Researcher: One tryptophan, the only one in the whole protein, sits on a strand at the edge of the site we care about. The target is an mRNA interferase from Bacteroidota, and the binder is an antibody Fv. Here are the sequences, numbered straight along each chain.
Target: MDIKQYDIYWVTLDPTVGSEMRKTRPCVIISPDEMNNYIGTVIIAPLTSTIRLYPSRINYKLDGRSCTIALDQIKTIDKSRLQSKISHLGLITIKQIKQAMEDIFCK
Starting binder, heavy-chain then light-chain: VH: QVQLQQPGTDLVKPGASVKLSCKASGYVLIYWSFHWVKQRPGQGLEWIGNIYLRDGKINQNEKFKNKATLTVDKSSSTAYMHLSSLTSEDSAVYYCAIKQGANNYWGQGTTLTVSS VL: DIVMTQSQKFMSTSVGDRVSVTCKASQNINDSLAWYQQKPGQSPKALIYSADNRYSGVPDRFTGSGSGTDFTLTISDVQSEDLTEYFCEQDYSKPFTFGGGTKLEIK

In silico complex, binder last:
């Protein structure tokens, strides 16, 4: 599996409530290729259906559906939770993510 | 690896109905959707709509609301499009496609001819 | 509906040249733009998604660029098999819509 930074994958996430069935959700790979190729984990940001105009949220259209890349909800997951690649971000969306990450974490 | 199989041609009379099929083979994900696209001779492409394999949810171009009905058979990974009240305007090549981001597979198309 | 305009229906070029096909959206579609190639009697072949990402198996001579409303497909080192028709498609908002096409012809 060749996991690239800014790929979008279906990801199986653990239930936080314990009794929930397995859930899958689109997530953007935000960890760099160096990490993705050599470590058993990746860092992801989930896509949510809630649209927000926050610095930590990037509004996006996935197959014509409005969603938000939630940079305030990044987390590390085991690579085994990656199911299938959906897409890869375009350069304008990548630029927005880079700027947002700098604004959040590099003040 | 993923291939979409469509009948090559279909000949029908005006006023009749037809059901076009699109069978996916290979590794097909339940999250994918089947898209239908119309192309009349010498003209561009028109998106008719899509249907999700998992739950049968449909998004459809309003232009085709009363013309096309989309269905899917999950067990055989086959999408269907029913075209009703056929006229000469419905003569076209009808493509099916699986289209989701980096995943893009097209059938060879069905050439539909509506003539008396 | 979002109108996708390819202002040049025909373009003349030669093998070995660099040619650019343009596509304009009637509203901002960010990077939700795909490019297709279609040879006579064949189904469309996907070239570019998200404005600038090549599909697997697409030669490096095909490059997508642009964002917002103005998009370009550039073919460097044109080959004889590239002398065919190209369409853009937006997948930003349903109904998805295609440009009218641009045919590349020998000089």
């Amino acid at each position: 599996m060749d996991i690239k930074q800014y790929d979008i994958y279906w990801v199986t996430l653990d239930p936080t409530v314990g009794s929930e069935m397995r859930k899958t959700r689109p997530c953007v790979i935000i960890s760099p290729d160096e990490m993705n190729n050599y470590i058993g984990t990746v860092i992801i940001a989930p896509l949510t259906s809630t649209i927000r105009l926050y610095p930590s949220r990037i509004n996006y259209k996935l197959d014509g559906r409005s969603c938000t890349i939630a940079l305030d909800q990044i987390k590390t997951i085991d690579k085994s939770r990656l199911q299938s690649k959906i897409s890869h971000l375009g350069l304008i969306t990548i630029k927005q993510i880079k700027q947002a990450m700098e604004d959040i974490f590099c003040k | 690896q993923v291939q979409l199989q469509q009948p090559g041609t279909d000949l029908v009379k005006p006023g009749a109905s037809v059901k076009l099929s699109c069978k996916a083979s290979g590794y097909v994900l339940i999250y994918w959707s089947f898209h239908w696209v119309k192309q009349r001779p010498g003209q561009g492409l028109e998106w008719i709509g899509n249907i999700y394999l998992r739950d049968g949810k449909i998004n459809q171009n309003e232009k085709f609301k009363n013309k096309a009905t989309l269905t899917v058979d999950k067990s055989s990974s086959t999408a269907y499009m029913h075209l009703s009240s056929l006229t000469s305007e419905d003569s076209a090549v009808y493509y099916c496609a699986i289209k989701q981001g980096a995943n893009n597979y097209w059938g060879q198309g069905t050439t539909l001819t509506v003539s008396s | 509906d979002i109108v996708m305009t390819q202002s040049q229906k025909f373009m003349s070029t030669s093998v070995g040249d660099r040619v650019s096909v343009t596509c304009k959206a009637s509203q901002n579609i960010n990077d939700s733009l795909a490019w297709y190639q279609q040879k006579p009697g064949q189904s469309p072949k996907a070239l570019i998604y998200s404005a600038d990402n090549r599909y697997s198996g697409v030669p490096d001579r095909f490059t997508g660029s642009g964002s917002g409303t103005d998009f370009t497909l550039t073919i460097s080192d044109v080959q004889s098999e590239d002398l065919t028709e190209y369409f853009c498609e937006q997948d930003y908002s349903k109904p998805f819509t295609f440009g009218g096409g641009t045919k590349l012809e020998i000089k």

Modeller: That tryptophan is W10. Everything I say about poses and outcomes is a structure prediction model's opinion, not a laboratory result. In the starting model, heavy-chain Y31 in CDR-H1 packs against W10 and hydrogen-bonds to T24. CDR-H3 runs along target D63, K85 and I86, while the light-chain covers S87 to T93 and the loop at D63 and G64.

Researcher: Good or bad for binding: heavy-chain Y31F with light-chain D31E?

Modeller: Bad, by a wide margin, in the prediction. Light-chain D31, in CDR-L1, starts out packed on target G90 and hydrogen-bonded to T93, both its side chain and its backbone. E31 keeps the charge but is longer, which may not suit that spot. F31 keeps the ring and loses the hydroxyl that can bond to T24. The model can't place this candidate reliably, so neither change can be singled out. The starting design stays the best design so far.

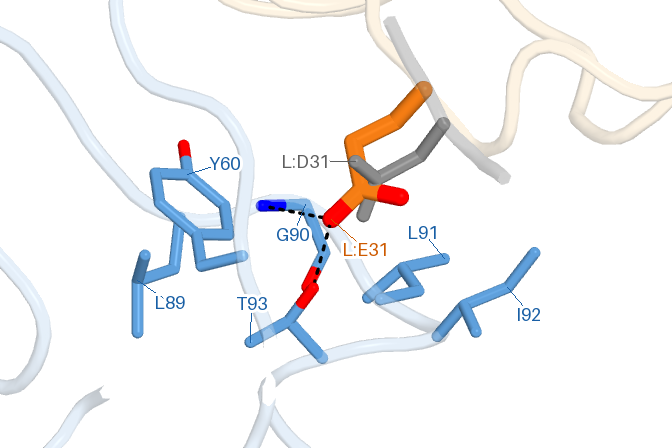
Light-chain D31E near target Y60, L89, G90, L91, I92 and T93, with the old side chain gray, the new one orange and the target blue. These views use one predicted model apiece and draw its polar contacts as dashes; the text counts only contacts that most of the models share.

Researcher: Would heavy-chain Y31D plus light-chain F96W tighten or loosen the grip on the target?

Modeller: Loosen it, and severely, by the model's reckoning. D31 swaps an aromatic ring beside W10 for a small acid. F96, in CDR-L3, packs on target D63 and G64, and the bulkier W96 may crowd that loop. No trustworthy pose comes back, so the blame can't be divided. Neither change is kept.

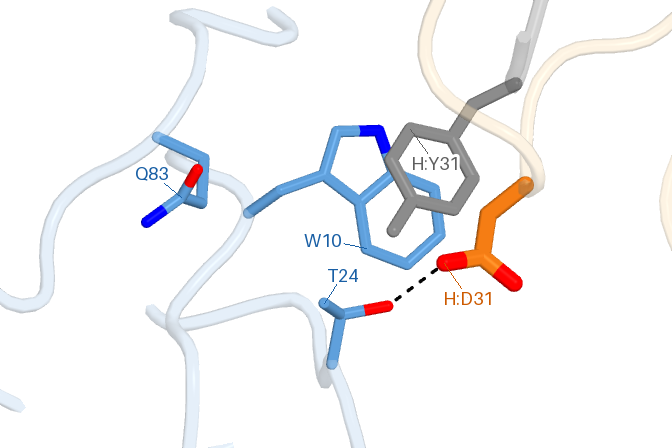
Heavy-chain Y31D near target W10, T24 and Q83.

Researcher: Do light-chain D31T and Y49P together disrupt the binder's association with the target?

Modeller: Yes, association is predicted to be strongly disrupted. T31 has no charge to offer near target T93. P49 gives up the framework ring that packs on S87 and H88. Either loss could matter, but the pose is too uncertain to say which does. Both changes are dropped.

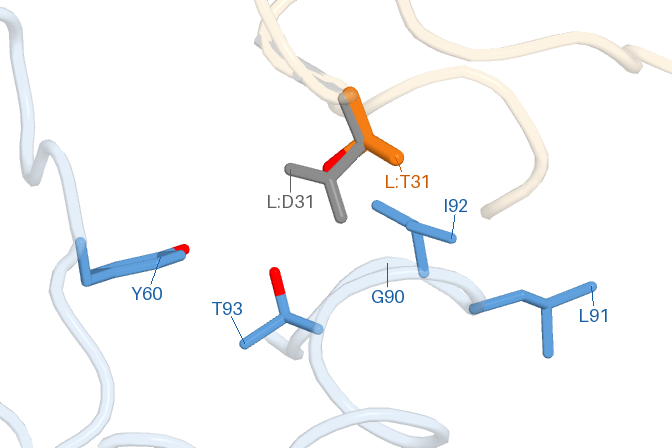
Light-chain D31T, laid onto the earlier design's pose, near target Y60, G90, L91, I92 and T93.

Researcher: Good or bad for binding: heavy-chain G101F and light-chain F96N?

Modeller: Bad again, and heavily so, as modelled. G101, in CDR-H3, uses its backbone to hydrogen-bond to target D63, and a large ring there may not fit. N96 also removes the aromatic packing on D63 and G64. The interface isn't predicted with any confidence, and the best design so far is unchanged.

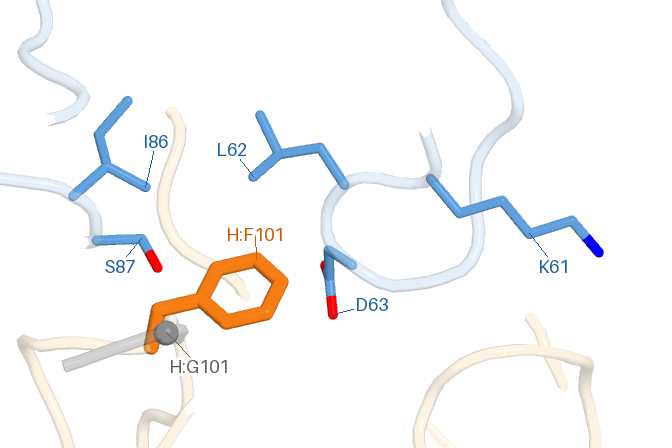
Heavy-chain G101F near target K61, L62, D63, I86 and S87.

Researcher: Would light-chain N53I with light-chain Y92R tighten or loosen the grip?

Modeller: Loosen it, with a large predicted loss. N53, in CDR-L2, has a side chain that bonds to the backbone of target H88 and L89, and I53 can't do that. Y92, in CDR-L3, packs on K61, so R92 brings one positive charge up to another, a likely source of trouble. The model offers no firm placement, and both changes are left behind.

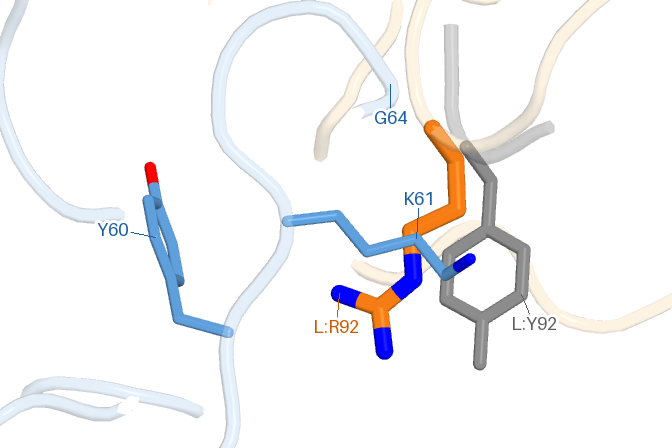
Light-chain Y92R near target Y60, K61 and G64.

Researcher: Does heavy-chain Y31H, combined with light-chain K94F, disrupt association with the target?

Modeller: No, association is predicted to be promoted, clearly. H31 still packs on W10, though the bond to T24 is absent from this model. K94, in CDR-L3, makes only faint contact around target D63, G64 and R65, whereas F94 packs on G64 and R65. Taking a positive charge away from R65 probably helps, though the two changes aren't separated. Both are carried forward.

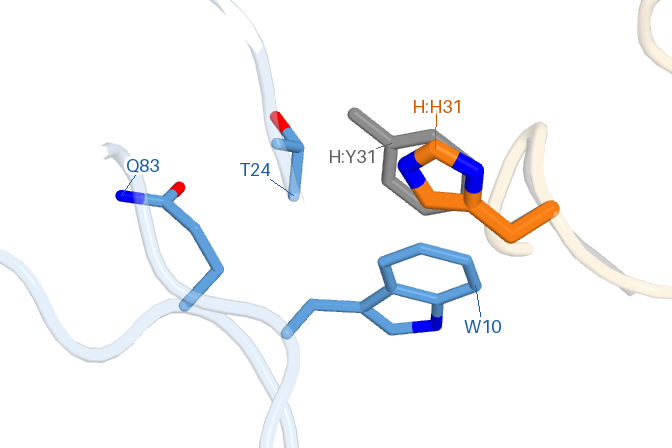
Heavy-chain Y31H near target W10, T24 and Q83.

Researcher: Good or bad for binding: light-chain N30S and D91T, added to that?

Modeller: Good, a plain predicted gain. D91, in CDR-L3, sits near target D63, negative beside negative, and T91 removes that clash of charge. The backbone bond to G64 survives. S30, in CDR-L1, only grazes I92 and T93. Elsewhere, heavy-chain N103 gains a bond to the backbone of I86, and light-chain D31 gains one to the backbone of G90. Charge relief may contribute, but the contacts don't settle how much. Both changes stay.

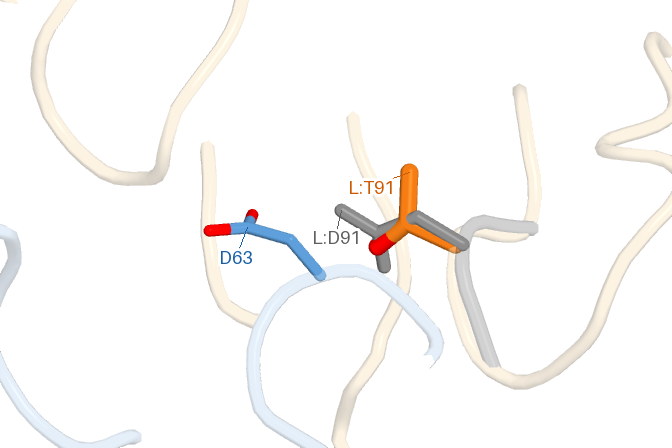
Light-chain D91T near target D63.

Researcher: Would heavy-chain G101N and light-chain S30D tighten or loosen the grip?

Modeller: Loosen it, by a lot, according to the prediction. That's awkward, because N101 keeps the backbone bond to target D63 and adds packing and a hydrogen bond at S87. Against that, N103 loses its bond to I86, and D30 touches only I92. The contacts don't really explain so large a drop, though side-chain bulk at 101 is a possible cost. G101 and S30 remain.

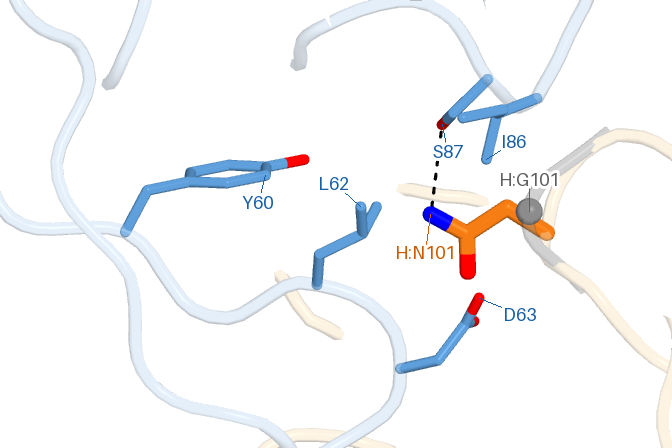
Heavy-chain G101N near target Y60, L62, D63, I86 and S87.

Researcher: Does heavy-chain H31Y, which restores the starting residue, together with light-chain A51M, disrupt association?

Modeller: No, association is again predicted to be promoted, by a clear step. Y31 packs on W10 but doesn't regain the bond to T24 that H31 makes in the previous best model. M51, in CDR-L2, packs on target I92, where A51 has no steady contact. Greasy against greasy is a sensible reason for a gain, but the changes come as a pair, and some CDR-H3 contacts with I86 disappear. Both are kept.

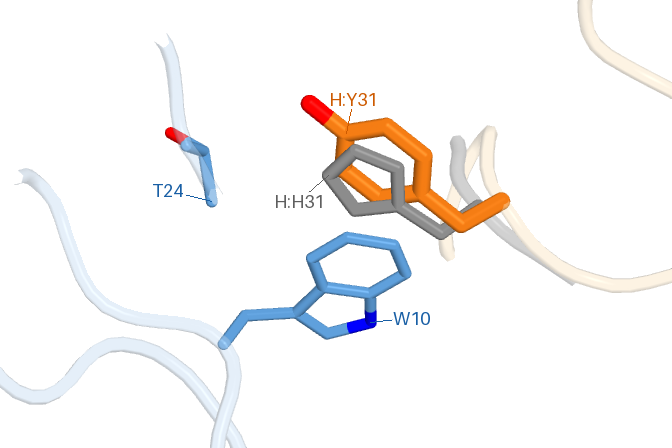
Heavy-chain H31Y near target W10 and T24.

Researcher: Good or bad for binding: heavy-chain G101S with light-chain F94Y?

Modeller: Neither good nor bad, on the prediction. S101 keeps the backbone bond to target D63, and its side chain adds bonds to D63 and S87. Y94 bonds to the backbone of D63 but no longer packs on R65, and light-chain D52 stops packing on L91. Gains and losses may simply offset. The best design so far keeps G101 and F94.

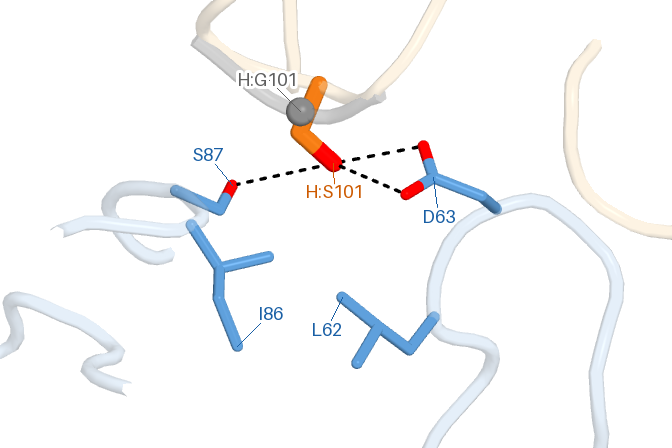
Heavy-chain G101S near target L62, D63, I86 and S87.

Researcher: Would heavy-chain Y52S and light-chain F94M tighten or loosen the grip?

Modeller: Neither, likely. Y52, in CDR-H2, has only a marginal contact with target R65, so S52 gives up little. M94 trades packing on G64 and R65 for a light touch on D63. Light-chain Y92 also loses its backbone bond to K61, while heavy-chain Q100 gains packing on I86. M94 is uncharged like F94, which may be why it is tolerated. Neither change is adopted.

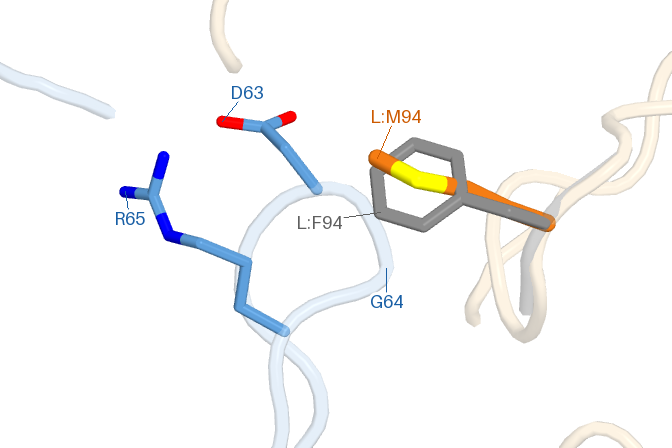
Light-chain F94M near target D63, G64 and R65.

Researcher: Do heavy-chain G101I and light-chain D31Q disrupt association?

Modeller: Yes, association is predicted to be badly disrupted. I101 packs on target L62, D63, I86 and S87, yet its backbone bond to D63 is gone. Q31 bonds to the backbone of L91 but loses every bond to I92 and T93. Light-chain S50 and M51 lose their contacts too. Losing the charge at light-chain 31 may matter, but I101 could share the blame. Both changes are rejected.

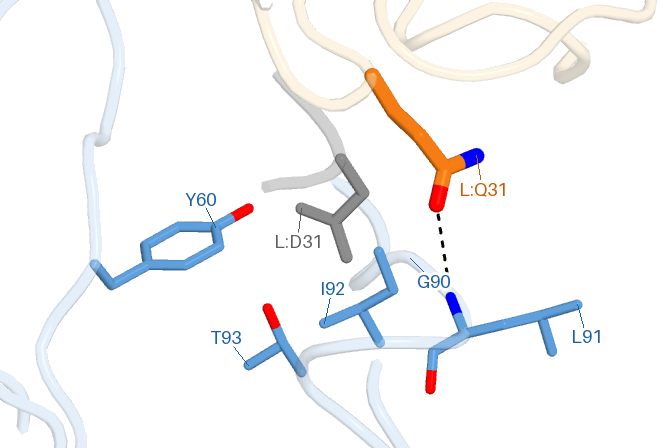
Light-chain D31Q near target Y60, G90, L91, I92 and T93.

Researcher: Good or bad for binding: heavy-chain Y31Q and light-chain D31N?

Modeller: Bad, with a large predicted penalty. Q31 still packs on W10 and also on T24. N31, close in size to D31 but uncharged, bonds to the backbone of target H88 instead of reaching I92 and T93. The whole binder shifts, and CDR-H3 loses its bonds to D63, K85 and I86. New contacts at R65, S87 and K61 don't appear to compensate. The best design so far stands.

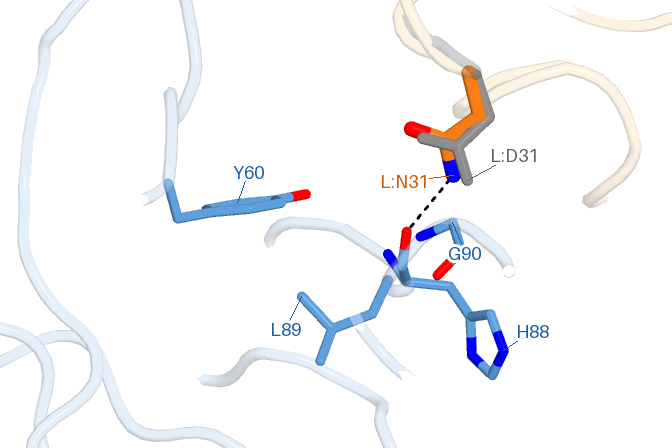
Light-chain D31N, with the old binder laid onto the new pose, near target Y60, H88, L89 and G90.

Researcher: Would heavy-chain Y31K and light-chain N53S tighten or loosen the grip?

Modeller: Neither, likely. K31 still packs on W10. S53 only skims target H88 and L89, without the side-chain bonds N53 makes to their backbones, and D52 loses its packing on L91. The model seems indifferent to those losses, and the contacts don't say why. Neither change is carried forward.

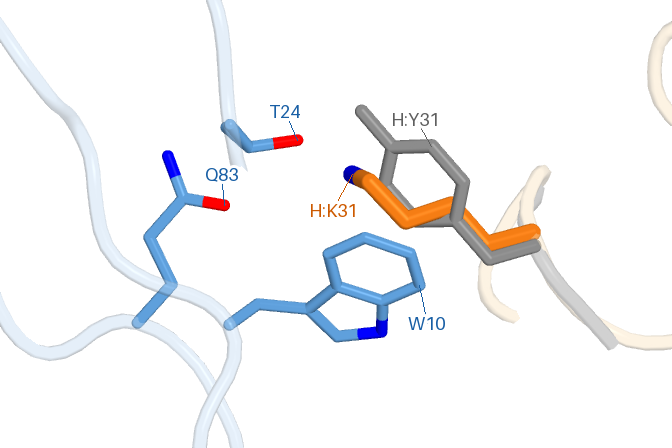
Heavy-chain Y31K near target W10, T24 and Q83.

Researcher: Does heavy-chain G31 in place of Y31, with light-chain T91D, disrupt association?

Modeller: No, association is predicted to be unaffected. G31 leaves W10 uncovered, and D91 puts the negative charge back beside target D63. The backbone bond from 91 to G64 holds in either case, and heavy-chain Q100 packs on I86. So neither the W10 contact nor the charge at 91 looks decisive here. Y31 and T91 stay.

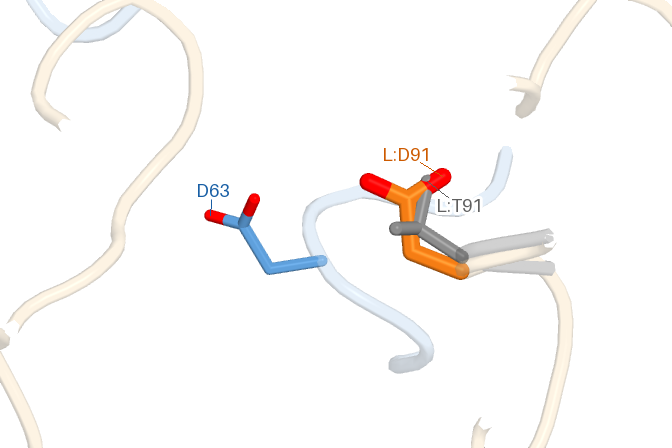
Light-chain T91D near target D63.

Researcher: Which design comes out on top, then?

Modeller: The one carrying light-chain N30S, A51M, D91T and K94F, with the heavy-chain back to its starting sequence. It is predicted to be far better than the start, with a confident interface.
Best design: VH: QVQLQQPGTDLVKPGASVKLSCKASGYVLIYWSFHWVKQRPGQGLEWIGNIYLRDGKINQNEKFKNKATLTVDKSSSTAYMHLSSLTSEDSAVYYCAIKQGANNYWGQGTTLTVSS VL: DIVMTQSQKFMSTSVGDRVSVTCKASQNISDSLAWYQQKPGQSPKALIYSMDNRYSGVPDRFTGSGSGTDFTLTISDVQSEDLTEYFCEQTYSFPFTFGGGTKLEIK

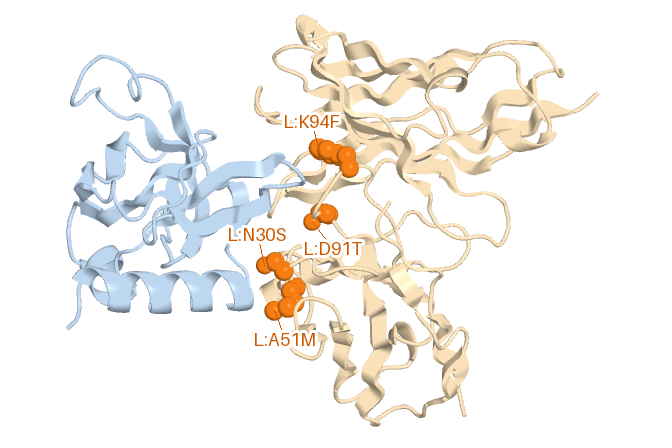
The whole complex, with the target pale blue, the binder pale orange, and the side chains that differ from the start shown as orange spheres.

Researcher: So what does this target want from a binder?

Modeller: The predictions favor a short acid at light-chain 31, facing target G90 to T93. E, T, Q and N all fail badly there, though always alongside another change. At heavy-chain 101, beside D63, they favor glycine. Serine is tolerated, while F, N and I appear only in poor candidates. Light-chain 96 favors phenylalanine over W or N, with the same caveat about paired changes.

Near R65, light-chain 94 favors an uncharged side chain: F, Y and M look interchangeable, and K94 is best avoided. By the same logic, I'd avoid arginine at light-chain 92, next to K61. M51 is a reasonable greasy partner for I92, though its benefit is never isolated.

Other positions look forgiving. Heavy-chain 31, over W10, accepts Y, H, K or even G, and light-chain 91 accepts T or D, since its backbone makes the bond to G64. Light-chain N53 can become serine, though isoleucine is unproven, having failed only in company. The predictions favor spending effort on the light-chain, and leaving D31 and the tight turn at heavy-chain G101 alone.